# Mutating a minibinder against a type I restriction modification DNA specificity domain-containing protein

Bacillota target, possibly one domain of the full protein: MSKLDDLIKEFCTNGVEYLKVKDIYTRLKGTSITAGKMKEIETKNGEIRIFAGGKTVINAKEDDIPNANITRVPAVLVQSRGVIDVIYFESPFTFKNEMWAYTHEKTTTVKYLYYVLKF

Starting binder: SFSDLENSKPGKDYRKARAKNLKAKKNGNKDEVVISSKEMLKAAAGLLFLAMKDLLKVEKENPKDKKKIKKADKNFDDIGEIKIAILRELASQ

All structures and binding effects here were computed rather than measured, so they may be mistaken.

## M52->F

The binder's M52, in helix 3, rested against the target's Y112. With M52->F introduced, predicted binding stayed about the same. The ring reached target T108 and T109 as well as Y112, and binder F49 picked up target E17, but binder L56 lost target K106. Those changes may have cancelled out, and the starting design was kept.

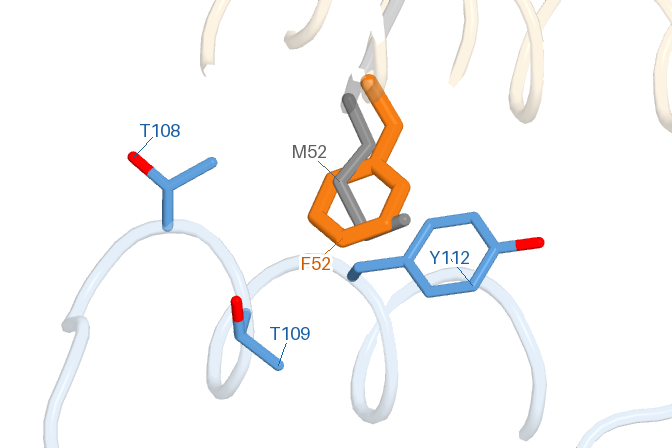
M52->F beside target T108, T109 and Y112, with the old side chain gray, the new one orange and target residues blue. Throughout, dashed lines are the polar contacts of just the one model drawn; the text counts only contacts that most of the models share.

## K83->Y

In helix 4, binder K83 hydrogen-bonded to the backbone of target Y115 and V116. Introducing K83->Y brought a steep decline in predicted binding. The variant could not be placed reliably on the target. Lysine's charged tip suits exposed backbone carbonyls, and this design probably had nothing to stand in for it.

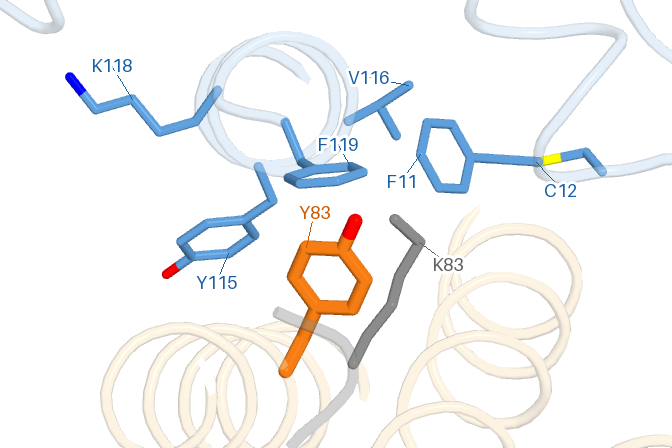
K83->Y near target F11, Y115, V116 and K118.

## F49->M, E59->L and L87->F

Binder F49 lay against target Y112, E59 hydrogen-bonded to target T108, and L87 touched target F119. The triple variant's predicted affinity came out far behind the start. No dependable complex emerged. Losing an aromatic ring, losing a hydrogen bond or adding bulk near F119 could each have been responsible.

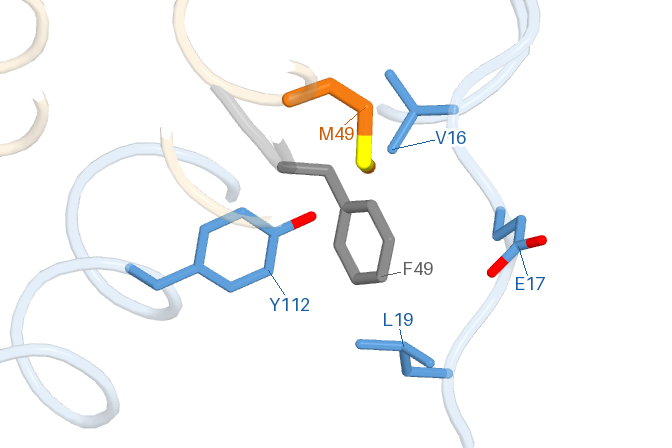
F49->M with target V16, E17, L19 and Y112.

## S1->D, N21->L and G80->A

Binder S1, in a loop, and N21, in helix 2, had no consistent target contact, while G80 in helix 4 grazed target Y115. When all three were mutated, modelled binding weakened sharply. The binding position became uncertain. An added methyl at 80 might crowd Y115, but the mutations were not separated, and the contacts offer little explanation.

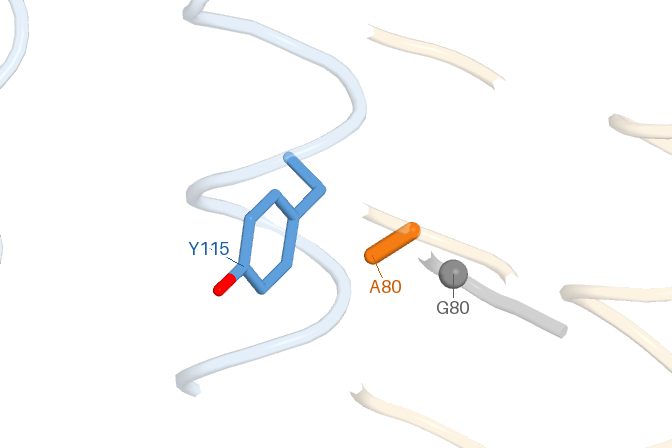
G80->A next to target Y115.

## F76->L, K83->Y and I84->E

These binder positions all lie in helix 4. F76 sat against target T108, K111, Y112 and Y115, K83 bonded to the target backbone, and I84 leaned on target Y115 and K118. Mutating them together gave a large drop in expected binding. No convincing arrangement remained. K83->Y had already been damaging alone, so the cost of a smaller side chain at 76 or a charge at 84 was unclear.

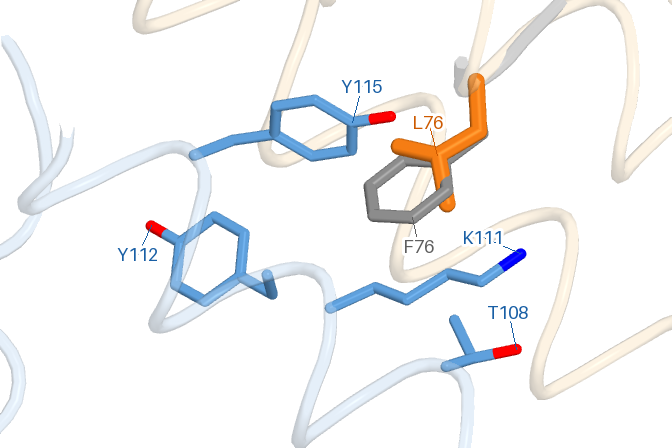
F76->L, overlaid on the earlier design's pose, with target T108, K111, Y112 and Y115.

## I84->L

This variant changed only binder I84, the neighbor of target Y115 and K118. Its computed affinity fell well short of the start. The complex was too uncertain to read contacts from. Leucine matches isoleucine in size and hydrophobicity but branches one carbon farther out, which suggests that this spot is sensitive to shape.

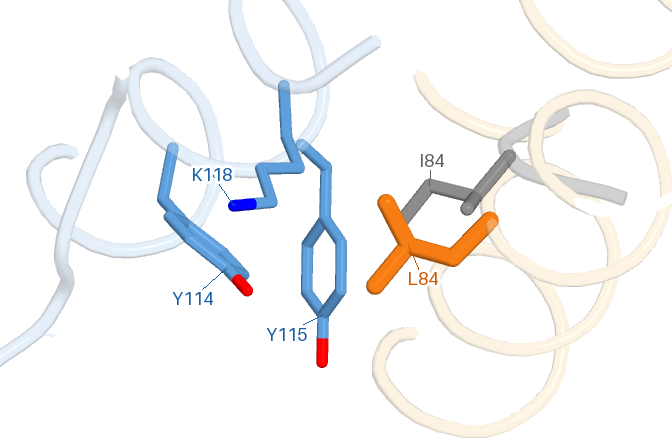
I84->L beside target Y114, Y115 and K118.

## L48->A, E59->Q and D73->K

Binder L48 contacted target Y112 and Y115, E59 bonded to target T108, and D73 formed a salt bridge with target K111. With these mutations in place, predicted binding became much weaker. The binder had no clear placement. Alanine may have left a gap by the tyrosines, and a lysine at 73 could repel K111, though no single mutation could be blamed.

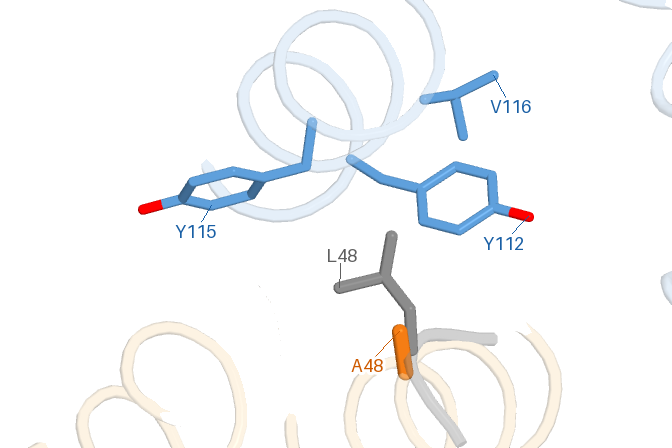
L48->A, superimposed on the earlier design's pose, with target Y112, Y115 and V116.

## F76->S

Binder F76 nestled among target T108, K111, Y112 and Y115. Putting serine there produced a major loss of predicted binding. No trustworthy complex was found. A small polar side chain cannot cover tyrosine rings or the hydrocarbon stem of a lysine, so the mutation probably hollowed out the middle of the interface.

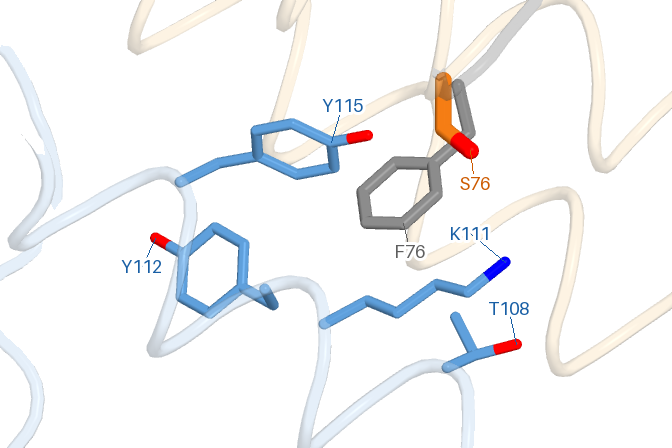
F76->S, laid onto the earlier design's pose, among target T108, K111, Y112 and Y115.

## F49->N

Binder F49, in helix 3, was another partner of target Y112. The F49->N variant's expected affinity came out behind the start, plainly though less drastically than with F76->S. Its placement was also unreliable. Asparagine is smaller and polar, and likely made a poor substitute for a ring against the tyrosine.

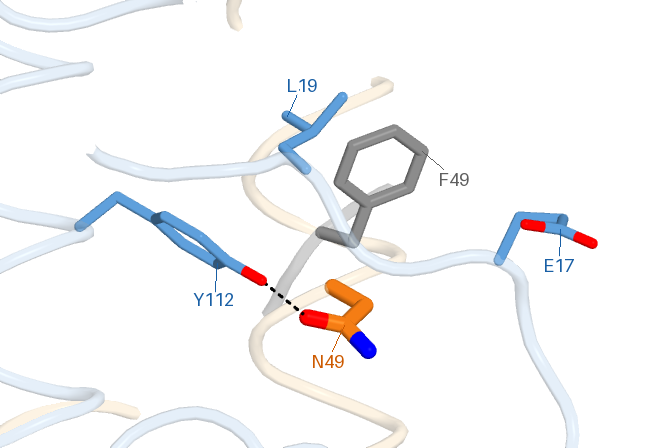
F49->N near target E17, L19 and Y112.

## M52->F, E81->Q and L87->K

Binder M52 touched target Y112, E81 brushed target Y115, and L87 lay against target F119. When these mutations were introduced, predicted binding improved, making this the best design so far.

F52 again spanned target T108, T109 and Y112, while binder L56 lost target K106. Q81 still only brushed Y115, and K87 reached target F11 as well as F119, presumably because its long stem can lie along aromatic rings. Since M52->F alone had been neutral, the gain probably needed at least one of the other two mutations.

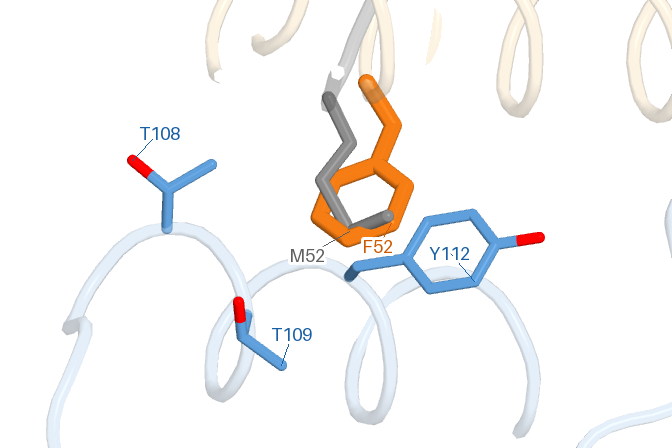
M52->F against target T108, T109 and Y112.

## K83->Y alongside K87

In the design now carrying F52, Q81 and K87, binder K83 hydrogen-bonded to the backbone of target Y115. Introducing K83->Y here gave an improvement in modelled binding, and the mutation was carried forward.

Y83 settled against target F11 and Y115, while binder K87 gained hydrogen bonds to the backbone of target Y115, V116 and K118. K87, one helical turn along, appears to have taken over the backbone bonding, leaving position 83 free for aromatic packing. The starting design's L87 could not do that, which would explain why the same mutation had opposite effects.

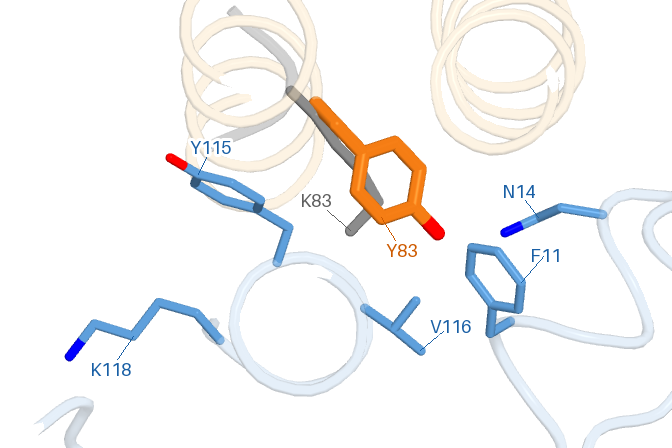
K83->Y with target F11, N14, Y115, V116 and K118.

## F52->I, F76->A and Y83->I

Binder F52 covered target T108, T109 and Y112, F76 met K111, Y112 and Y115, and Y83 met F11 and Y115. This variant's predicted affinity trailed the best design so far by a wide margin. It had no well-defined position on the target. Removing three rings at once probably stripped away too much packing surface, even though the replacements were nonpolar.

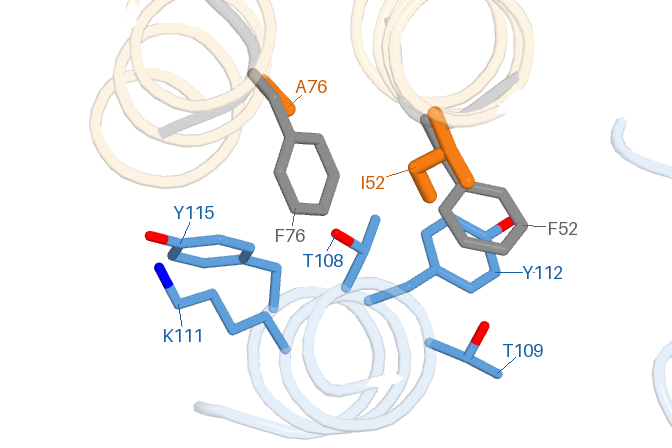
F52->I and F76->A, overlaid on the earlier design's pose, with target T108, T109, K111, Y112 and Y115.

## K42->R, A45->T and Y83->K

Binder K42 skimmed target N14 and G15, A45 sat against target F11, and Y83 lay on F11 and Y115. Once all three were changed, computed binding weakened greatly.

Neither R42 nor T45 held a lasting contact. K83 bonded to the backbone of target Y115 and V116, and binder K87 lost its backbone bonds, as though the two lysines competed for one site. Lost packing on F11 may also have mattered, but the individual costs were not resolved.

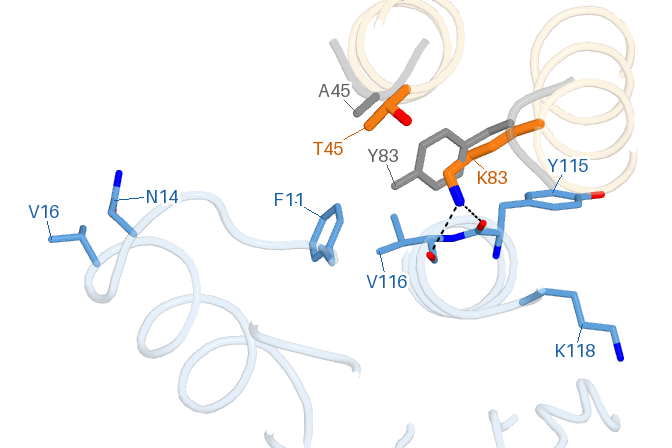
Y83->K and A45->T near target F11, N14, V16, Y115 and V116.

## F52->N, Q81->D and I86->L

Binder F52 rested on target T108, T109 and Y112, Q81 was at the fringe of target Y115, and I86 had no regular target partner. Making these mutations led to a heavy decline in predicted binding. The complex became ambiguous. A polar amide at 52, where both methionine and phenylalanine had been tolerated, was the likeliest cause, although it was not tested alone.

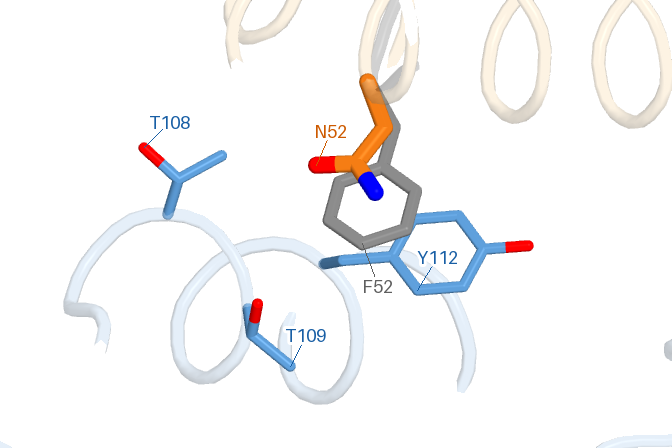
F52->N, placed on the earlier design's pose, beside target T108, T109 and Y112.

## D77->P

Binder D77 made a salt bridge with target K111 and a hydrogen bond to target Y115. The proline variant's expected affinity came out far below the best design so far. No credible binding arrangement was obtained. Proline can make neither interaction and also lacks the backbone NH that a helix relies on, so it may have distorted helix 4 as well.

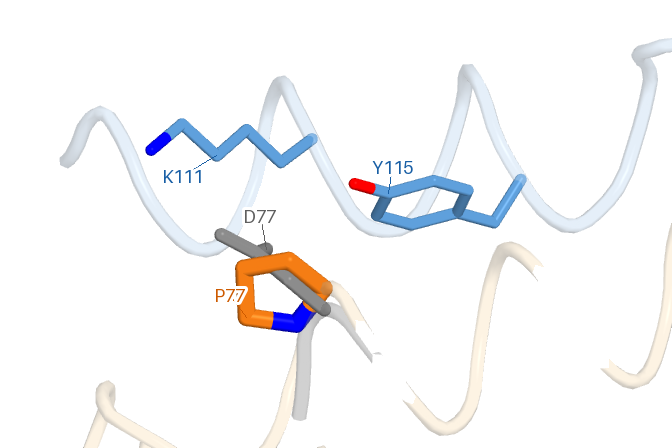
D77->P beside target K111 and Y115.

## K42->R, F49->Y and L56->V

In helix 3, binder K42 lightly touched target N14 and G15, F49 pressed on target V16 and Y112, and L56 on target T108. With these conservative substitutions, predicted binding dropped a long way.

R42 lay against target N14, and binder Y83 gained a hydrogen bond to it. However, Y49 only grazed target V16, E17 and Y112, and V56 only grazed K106 and T108. Looser hydrophobic packing, from an added hydroxyl and a shorter side chain, plausibly outweighed the new contacts.

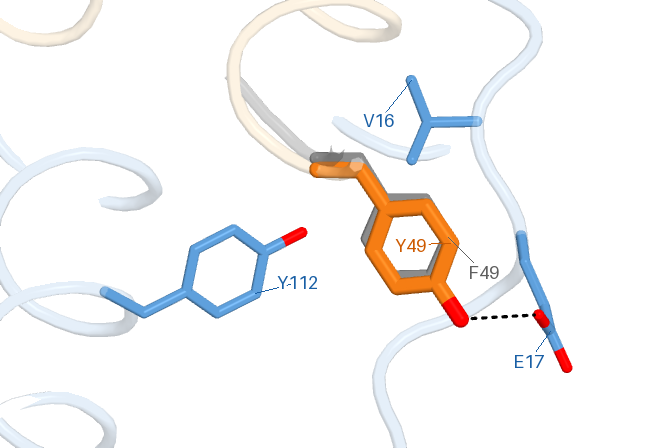
F49->Y with target V16, E17 and Y112.

## D73->S

Binder D73, in helix 4, shared target K111 with D77, each forming a salt bridge to it. Introducing D73->S yielded better predicted binding, and this became the best design so far.

S73 made no persistent target contact, so the contacts do not explain the gain. Perhaps D77 was partner enough for K111, and a second nearby carboxylate cost more in repulsion or lost hydration than it returned.

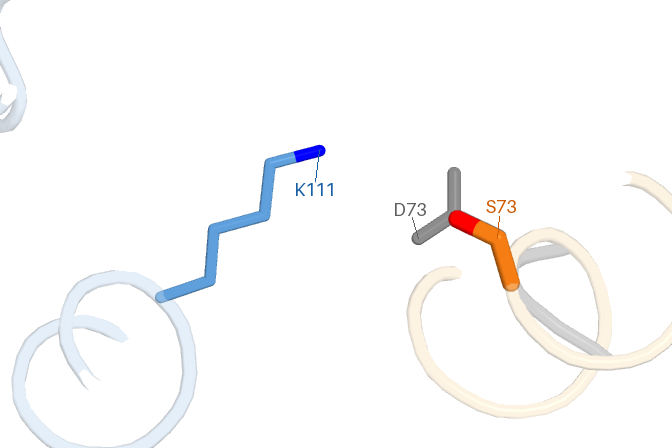
D73->S near target K111.

## F76->K

Binder F76 still packed against target K111, Y112 and Y115. The F76->K variant's modelled affinity finished far behind the best design so far. It could not be positioned with any certainty. As with serine, the ring's broad surface was gone, and lysine probably added an unfavorable positive charge beside K111.

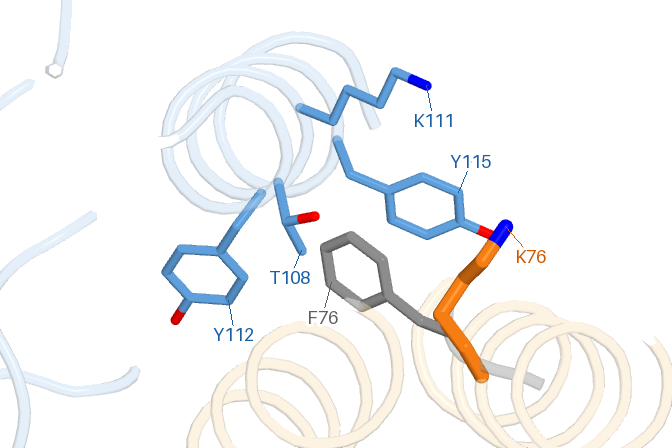
F76->K among target T108, K111, Y112 and Y115.

## The final design

The best design overall carried M52->F, D73->S, E81->Q, K83->Y and L87->K. It was predicted to bind far better than the start, with a confidently modelled interface.

Final binder: SFSDLENSKPGKDYRKARAKNLKAKKNGNKDEVVISSKEMLKAAAGLLFLAFKDLLKVEKENPKDKKKIKKASKNFDDIGQIYIAIKRELASQ

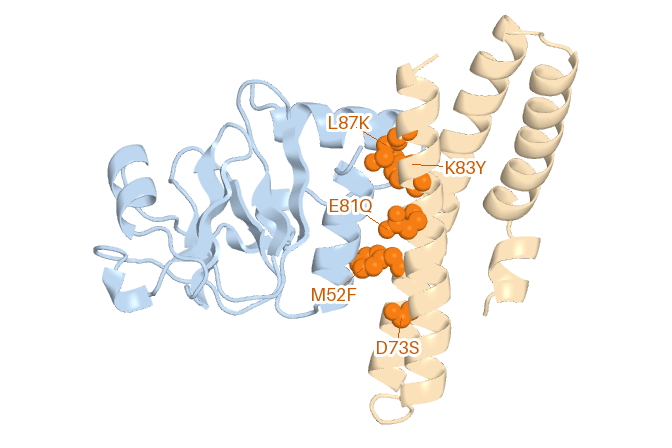
The whole final complex, with the target pale blue, the binder pale orange and the side chains that differ from the start as orange spheres.

## What this target wants from a binder

The predictions favor hydrophobic packing from binder helices 3 and 4 around target Y112 and Y115. Single mutations support keeping phenylalanine at binder positions 76 and 49 and isoleucine at 84. Position 52 accepted methionine or phenylalanine. L48 against the tyrosines, and L55, L56 and the hydrogen-bonding E59 at target T108, complete the patch, though none was tested alone.

They also favor a lysine that can reach the backbone of target Y115 and V116. The best arrangement had it at binder position 87, where it also bonded to the backbone of K118, with tyrosine packing at 83. For target K111, the preferred design kept binder D77 and had a neutral serine at 73, so an extra salt bridge was not automatically an advantage.

The predictions argue against polar or charged replacements for the binder's central phenylalanines, proline at 77, and removing K83 with nothing to take over its backbone bonds. Even a swap as mild as I84->L was predicted to be costly, so shape appears to matter here along with hydrophobicity.